The target is the Transposase InsH N-terminal domain-containing protein from the PVC group.

Target sequence: MKRPISMALGKRKPKHDELFIATANLVTGPGHPFYTKLNEVLAEAGFDDFVERLCAEYYKEGGRPGIPPGVYFRMLFIGYFEGLDSQRGIAWRCADSLALRTFMGIALTEDTPVHASMTIIRQRLPESVFDKVFVFVLSLLQDQGLLRGKAVAIDATKTAATAAKK

Starting nanobody, numbered sequentially along the chain: EVQLVESGGGLVQAGGSLRLSCAASGRTSDTYFMGWFRQAPGKERTFVARIFVDAPLTYYADSVKGRFTISRDNAKNTVYLQMNSLKPEDTAIYYCAANVGVISRDDWDYWGQGTQVTVSS

Predicted starting complex, target first:
């Protein structure tokens, strides 16, 4: 037996935000499959420990801690894989995305790094650090079957210069 | 230029163990990977294992996973291949190699002379 059921016209109304929303109650999507897998692979390889050791000699004791190297390089890889050509563009992309915040390990209540902070780190680190980090990650992705063959031929120096360009 | 000198090859019975060494010298500051390849009689040279020189990031061929361990001495650019549970099919000339760039599968930059490993049944 069929009853005539009609769908009412949805009317757009102004909505008032709740004063407080627990982060566990936020509606999130399934995440980004590539960045989710990339983080799993990076964690298994000890990526954050590696980049922290590699970068340690270029920092001084004391003062306010800067962006962790693992977060900074994740932002550079977002720029690399998404074809973003400026640090401002990368910073805007990361700030606007729940999935990328998860990838970077940045809570919703925290600010994401701004382009000026990325510039400071780029100027602190020598080109050889960028080359080593990119070779590490691209080799790891190749071993996991996550890259096409063209990525194997990428010049590490050219890749680091492109990723660091403002 | 990078020079690679292998040592530690020899004759061993099946189920036995052997440790290969590879000492790197010369202009080693640009090296990203060191690794081992092997060539059985009448066959093509095949990948065995590699290690990133600045971190314990390792990768193994499926045929040697769980039996072989690659490691690096932090004192100098020396890489080891610990070979356990050796089988007759592991018999080959083992070559040390080094790479100064992003790796393609078979396009490594520097090669050693090789050391013979023979596993008797």
């Amino acid at each position: 037996m069929k009853r005539p059921i009609s769908m009412a016209l949805g009317k757009r109304k102004p909505k008032h935000d709740e004063l407080f929303i627990a982060t566990a109650n936020l509606v999130t999507g399934p995440g980004h499959p590539f960045y989710t897998k990339l983080n799993e692979v990076l964690a298994e390889a000890g990526f954050d420990d590696f980049v922290e050791r590699l970068c340690a000699e270029y920092y001084k004791e004391g003062g306010r801690p800067g962006i962790p190297p693992g977060v900074y390089f994740r932002m550079l890889f977002i720029g690399y894989f998404e074809g973003l050509d400026s640090q401002r563009g990368i910073a805007w992309r990361c700030a606007d995305s729940l999935a990328l915040r998860t990838f970077m390990g940045i809570a919703l209540t925290e600010d994401t790094p701004v382009h000026a902070s990325m510039t400071i780190i780029r100027q602190r680190l020598p080109e050889s650090v960028f080359d080593k980090v990119f070779v590490f990650v691209l080799s790891l992705l190749q071993d996991q079957g996550l890259l096409r063959g063209k990525a194997v031929a990428i010049d590490a120096t050219k890749t680091a210069a492109t990723a660091a360009k403002k | 230029e990078v020079q690679l000198v292998e040592s530690g090859g020899g004759l061993v019975q099946a189920g036995g163990s052997l440790r290969l060494s590879c000492a790197a010298s010369g202009r080693t500051s640009d090296t990203y990977f060191m690794g081992w390849f092997r060539q059985a009689p009448g066959k093509e040279r095949t990948f065995v294992a590699r290690i990133f020189v600045d971190a314990p990031l390792t990768y193994y061929a499926d045929s040697v996973k769980g039996r072989f361990t690659i490691s690096r001495d932090n004192a100098k650019n020396t890489v080891y291949l610990q070979m356990n549970s050796l089988k007759p099919e592991d018999t080959a000339i083992y070559y040390c190699a080094a790479n100064v760039g992003v790796i393609s599968r078979d396009d490594w930059d520097y090669w050693g002379q090789g050391t013979q490993v023979t596993v008797s049944s």

Everything we see here, structures and binding effects alike, is computed rather than measured.

## Candidate 1: position 52

We begin in the binder's CDR2, with F to V at position 52. The starting design has no reliable placement on the target, so we cannot say what F52 touches. Taken alone, this variant is predicted to bind less tightly than the running best, our starting design. It cannot be placed reliably either, so contacts offer no explanation, and we keep F52.

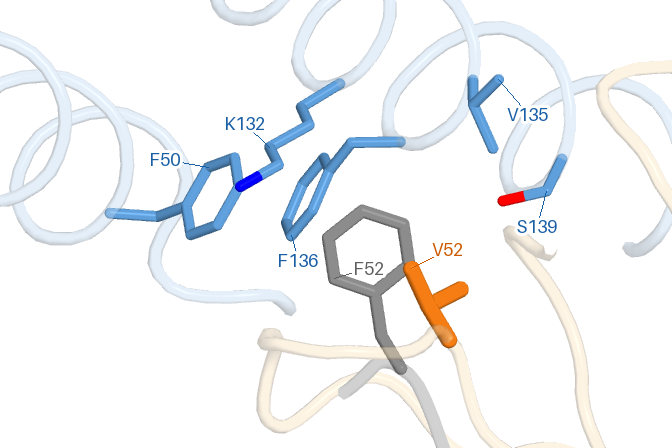
F to V at position 52 near target F50, K132 and F136, with the old side chain gray, the new one orange and target residues blue. Dashes in these pictures mark polar contacts in a single prediction; a bond that most other predictions lack is treated as absent in the text.

## Candidate 2: positions 32, 55 and 57

Next come Y to F at position 32 in CDR1, and A to S at position 55 and L to M at position 57 in CDR2. Again, the old contacts are unknown. Consider these mutations together: they tend to worsen predicted binding. The binder's placement stays uncertain, we cannot single out a cause, and we drop all three.

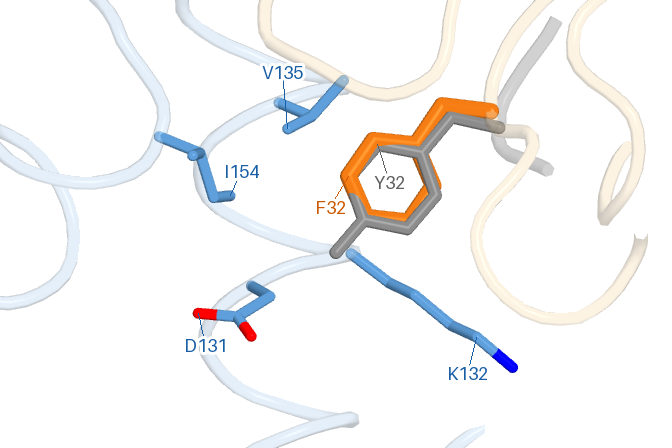
Y to F at position 32, with target D131, K132 and V135.

## Candidate 3: positions 32, 52 and 59

Now we try Y to V at position 32, F to L at position 52 and Y to M at position 59, also in CDR2, still without known contacts. Predicted affinity, with the running best as reference, decreases. Each mutation removes an aromatic ring, but without a dependable model we cannot tell which loss matters. The starting design stays.

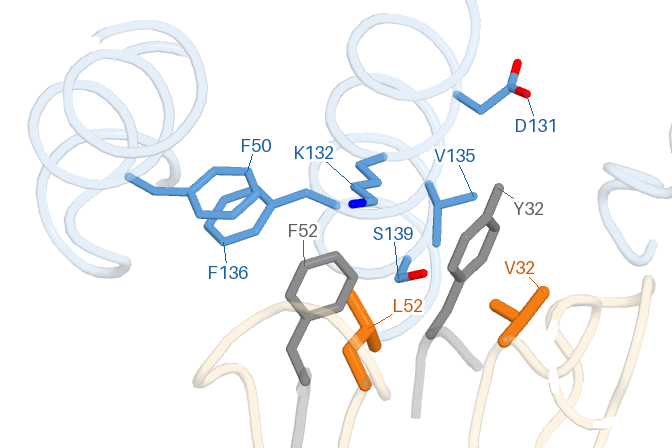
F to L at position 52 and Y to V at position 32, with target F50, K132, V135 and F136.

## Candidate 4: position 57

Here is L to T at position 57, where the leucine's partners are so far unknown. When introduced into this binder, the mutation is predicted to impair binding. Threonine is shorter and more polar, though we have no trustworthy contacts to connect that to the result. L57 remains.

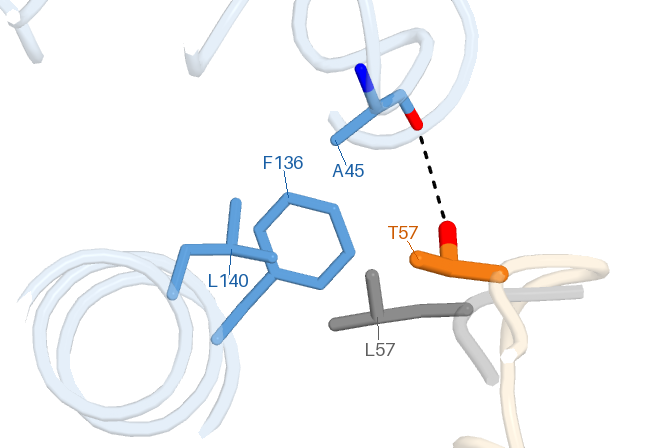
L to T at position 57, with target A45, F136 and L140.

## Candidate 5: position 59

Take Y to F at position 59, another residue with no established partners. Taken alone, this variant is predicted to bind more tightly than the running best. The binder now settles into a credible position, with F59 against target S139, L140 and D143. Only a hydroxyl has gone, so perhaps this helical surface prefers a plain hydrophobic ring. We carry F59 forward.

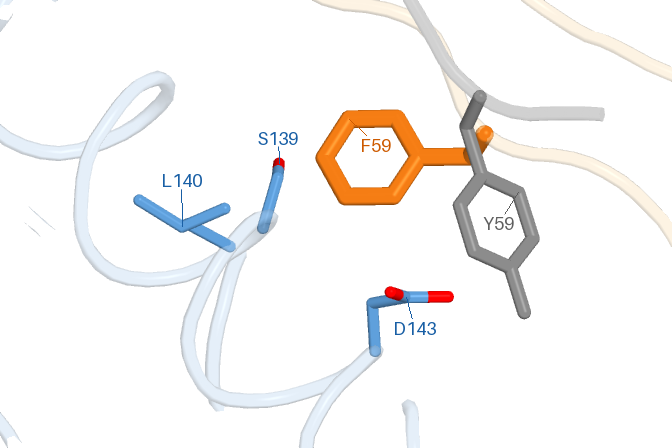
Y to F at position 59, with target S139, L140 and D143.

## Candidate 6: position 52

We turn to F to Q at position 52. In the running best, F52 rests against target F50, K132 and F136. Consider this mutation, which tends to worsen binding in the model.

Q52 keeps the contact with F136 and hydrogen-bonds to the backbone of K132, but it leaves target F50. The binder shifts: its P56 meets target F50, its I103 forms a backbone hydrogen bond to target Q142, and its D54 stops packing against K132. New hydrogen bonds apparently do not repay the loss of a ring among aromatic neighbours. We keep F52.

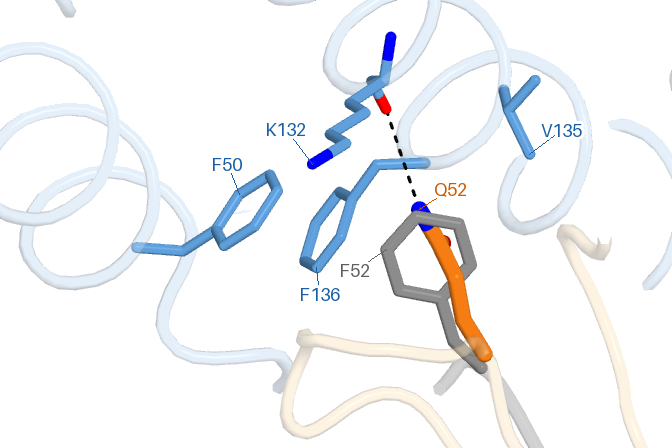
F to Q at position 52, with target F50, K132 and F136.

## Candidate 7: positions 50, 52 and 54

This candidate makes three CDR2 mutations: R to P at position 50, F to E at position 52 and D to K at position 54. Binder R50 grazes target S139 and Q142, while F52 occupies its aromatic patch. D54 lies against target K132, salt-bridges to it, and makes a backbone hydrogen bond to target R53.

Expected affinity falls sharply relative to the running best, and the binder loses its reliable placement. Proline could distort the backbone, glutamate brings charge to a hydrophobic patch, and lysine faces another lysine. Any could be responsible, and none is kept.

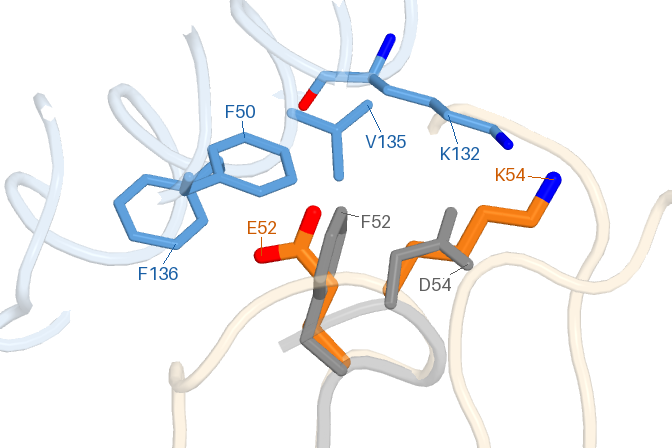
F to E at position 52 and D to K at position 54, laid onto the earlier pose, with target F50, K132 and F136.

## Candidate 8: positions 52 and 104

We pair F to L at position 52 with S to M at position 104, in CDR3. F52 contacts target F50, K132 and F136, whereas S104 only brushes target I154 and D155. When introduced into this binder, the pair greatly impairs predicted binding. No dependable pose survives. Losing the ring would fit our earlier results, but the bulkier methionine may contribute too. We discard both.

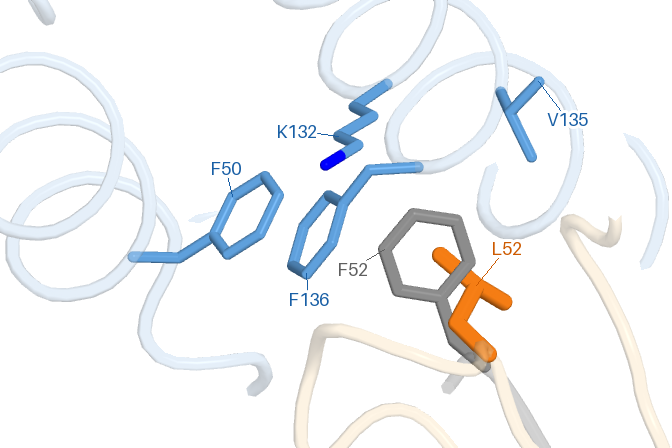
F to L at position 52, with target F50, K132 and F136.

## Candidate 9: position 106

Further along CDR3, we try D to V at position 106. The aspartate forms a salt bridge with target K150. Taken alone, the variant is expected to bind less tightly than the running best. Its placement becomes uncertain. Valine cannot pair with a charge, so the lost bridge is a plausible cause, and D106 stays.

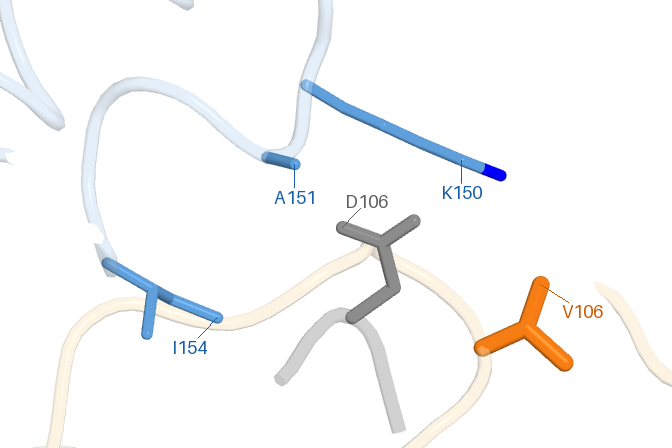
D to V at position 106, laid onto the earlier pose, with target K150, A151 and I154.

## Candidate 10: position 57

Now for L to I at position 57, where the leucine leans on target F136. Consider this swap of isomers, which tends to worsen modelled binding. We can no longer place the binder with confidence. Isoleucine is similarly hydrophobic but branches nearer the backbone, as threonine does, which suggests that shape matters here. We retain L57.

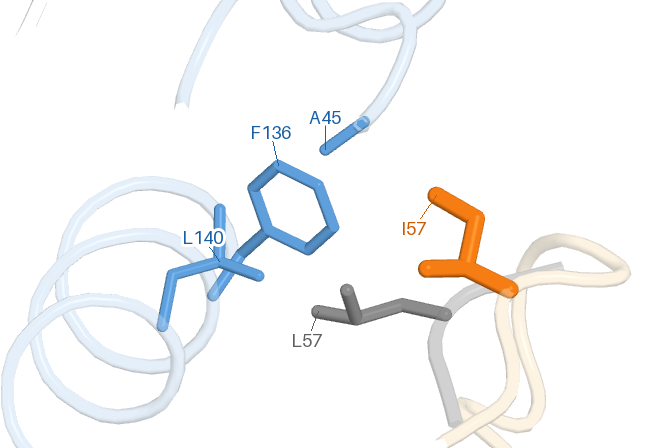
L to I at position 57, with target A45, F136 and L140.

## Candidate 11: positions 52 and 103

Next are F to Y at position 52 and, in CDR3, I to L at position 103. F52 sits against target F50, K132 and F136, and I103 just reaches target I154. Computed affinity, with the running best as reference, increases.

Y52 keeps a ring against target F50 and F136 and adds a hydrogen bond to the backbone of K132. L103 nestles against target L138 and S139, and binder A55 now meets F136. Tyrosine may succeed by offering the bond that glutamine made without giving up the ring, and leucine may fit the helix better. We cannot divide the credit, and both go forward.

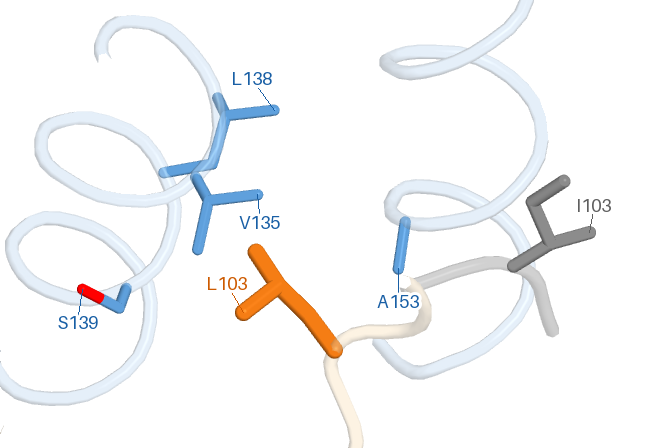
I to L at position 103, with the old binder laid onto the new pose, beside target V135, L138 and S139.

## Candidate 12: positions 32, 54 and 59

We combine Y to P at position 32, D to E at position 54 and F to I at position 59. On the target, Y32 touches D131, K132 and V135, D54 touches and salt-bridges to K132, and F59 covers S139, L140 and D143. When introduced into this binder, the set is predicted to impair binding severely.

P32 retains only V135, I59 retains only D143, and Y52 loses target F50. E54 preserves the bridge, and binder R50 even gains one with D143. Lost ring packing probably outweighs these charge pairs, though no mutation is isolated. The running best stands.

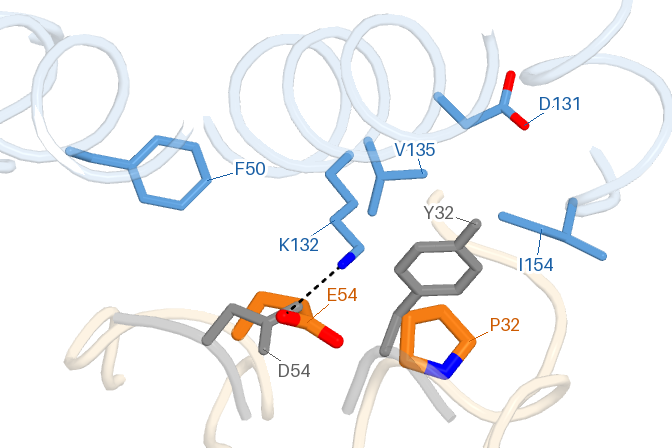
D to E at position 54 and Y to P at position 32, with target D131, K132 and V135.

## Candidate 13: positions 57 and 103

Here we have L to A at position 57 and L to F at position 103. L57 contacts target F136 and L140, and L103 contacts target L138 and S139. Taken as a pair, these are predicted to leave the binder holding far less tightly than the running best. There is no reliable pose to inspect. Alanine could leave a gap, or phenylalanine could crowd the helix, so both leucines stay.

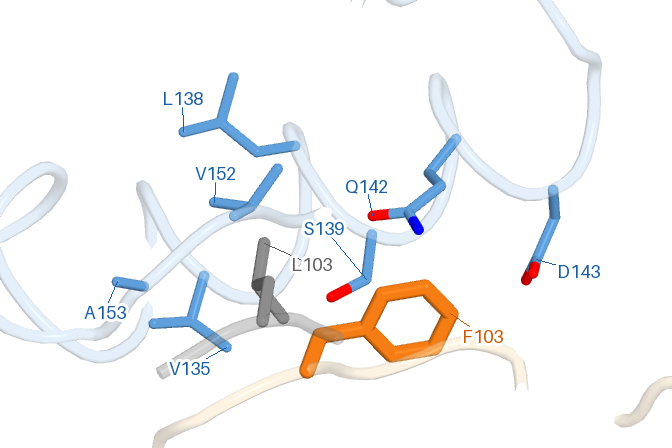
L to F at position 103, with target L138, S139, Q142 and V152.

## Candidate 14: position 54

We move to D to Y at position 54, where the aspartate lies against target K132 and forms a salt bridge with it. Consider this mutation, which tends to improve predicted binding. Y54 gives up the bridge but still rests against K132. A ring can cover lysine's long hydrocarbon stem, and that may be worth more here than a charge pair. Y54 joins the running best.

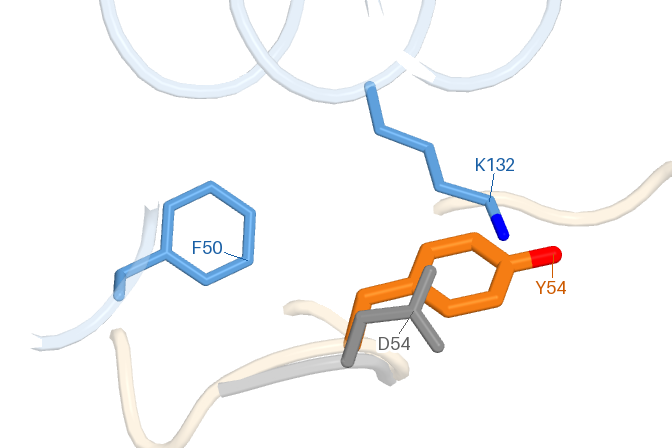
D to Y at position 54, with target F50 and K132.

## Candidate 15: position 32

Back in CDR1, we try Y to H at position 32. The tyrosine currently touches target K132 and V135. Predicted affinity is roughly maintained relative to the running best. H32 holds on to V135 and lets go of K132, which binder Y52 now packs against, perhaps compensating. With no clear gain, we keep Y32.

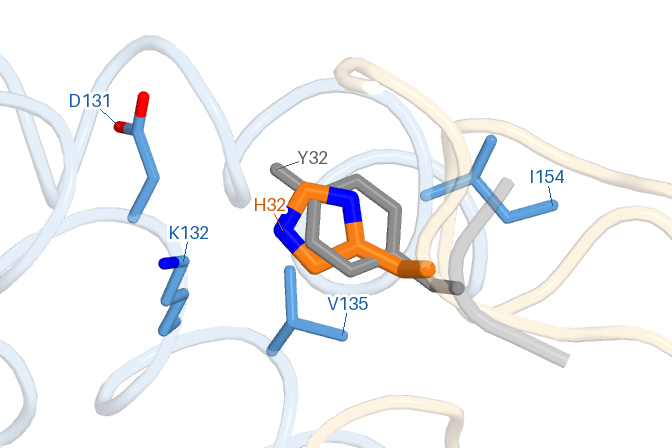
Y to H at position 32, with target D131, K132 and V135.

## Candidate 16: positions 32, 57 and 104

Now come Y to K at position 32, L to E at position 57 and S to T at position 104. On the target, Y32 meets K132 and V135, L57 meets F136 and L140, and S104 skims Q142 and K150. When introduced into this binder, these mutations badly impair expected binding. The pose becomes unreliable. Lysine beside K132 and glutamate on a hydrophobic patch are both plausible causes, but we cannot separate them. We keep none.

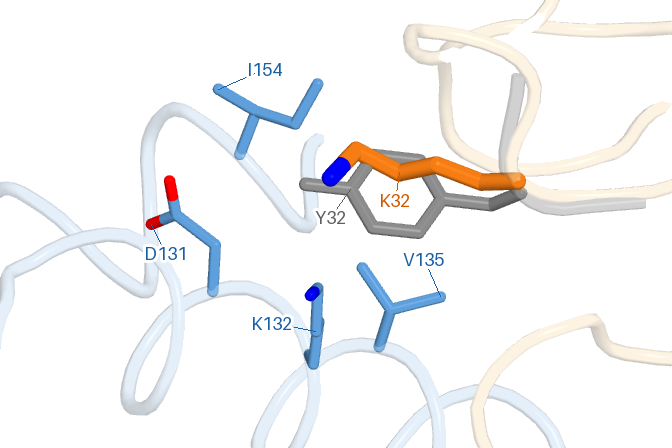
Y to K at position 32, laid onto the earlier pose, with target D131, K132 and V135.

## Candidate 17: positions 56 and 102

Take P to D at position 56, in CDR2, with V to S at position 102, in CDR3. Neither old residue touches the target consistently. Taken together, they give a variant that is expected to bind about as tightly as the running best. The new residues also lack lasting contacts, which probably explains the indifference. The running best is unchanged.

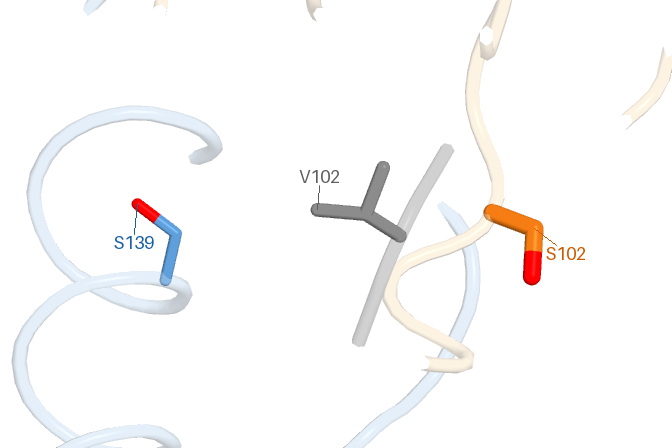
V to S at position 102, with target S139.

## Candidate 18: positions 32, 50 and 102

We combine Y to H at position 32, R to K at position 50 and V to S at position 102. Y32 rests on target K132 and V135, binder R50 grazes target S139 and Q142, and V102 has no regular partner. Consider this trio, which tends to improve computed binding.

H32 keeps both contacts, and K50 only brushes Q142. S102 now hydrogen-bonds to the backbone of target V152 and touches A153, while binder L103 pairs backbone to backbone with V152. Y52 gains packing against K132 but loses target F50.

Neither H32 nor S102 brought a gain earlier, and K50 is never tested alone. Perhaps the combination lets CDR3 settle against this target loop. We carry all three forward.

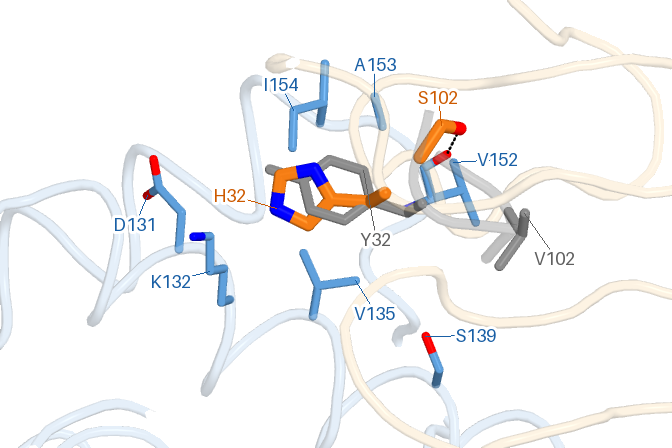
Y to H at position 32 and V to S at position 102, with target K132, V135, V152 and A153.

## What this target wants

That candidate is our overall best, predicted to bind far better than the start, with a confidently modelled interface. It carries H32, K50, Y52, Y54, F59, S102 and L103.

Final sequence: EVQLVESGGGLVQAGGSLRLSCAASGRTSDTHFMGWFRQAPGKERTFVAKIYVYAPLTFYADSVKGRFTISRDNAKNTVYLQMNSLKPEDTAIYYCAANVGSLSRDDWDYWGQGTQVTVSS

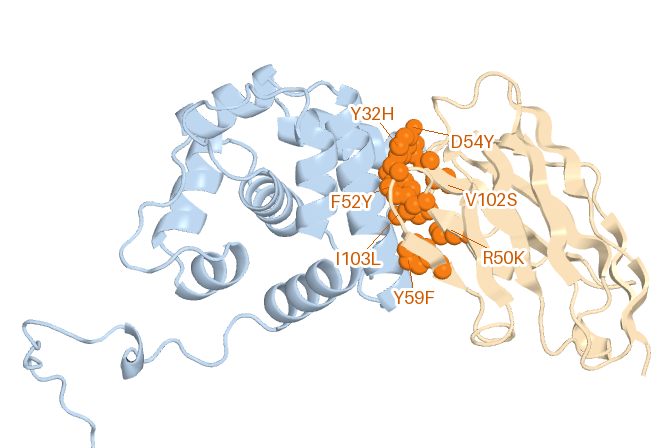
The whole final complex, target pale blue and binder pale orange, with side chains that differ from the start as orange spheres.

The predictions favor covering the target's helical face from K132 to D143 with rings and well-fitting hydrophobic groups. Binder H32, Y52 and Y54 gather around target K132, with Y52 also contacting V135 and F136 and bonding to the backbone of K132. Binder F33 lies on V135 and S139, and A55 on target F50 and F136. Position 57 favors leucine against F136 and L140, and position 59 favors phenylalanine over S139, L140 and D143.

In CDR3, the favored design puts L103 against target L138, S139 and V152, with backbone hydrogen bonds to Q142 and V152. A small polar S102 bonds to the backbone of V152, and V100 rests on target I154. Aspartate at binder position 106 also appears worth keeping.

The predictions argue against removing the ring at position 52 or replacing L57, even with its isomer. Less certainly, since these come in combinations, they disfavor non-aromatic residues at positions 32 and 59 and a bulky ring at position 103. And they caution against simply adding polar bonds: on this target, a new hydrogen bond or salt bridge does not appear to make up for lost packing.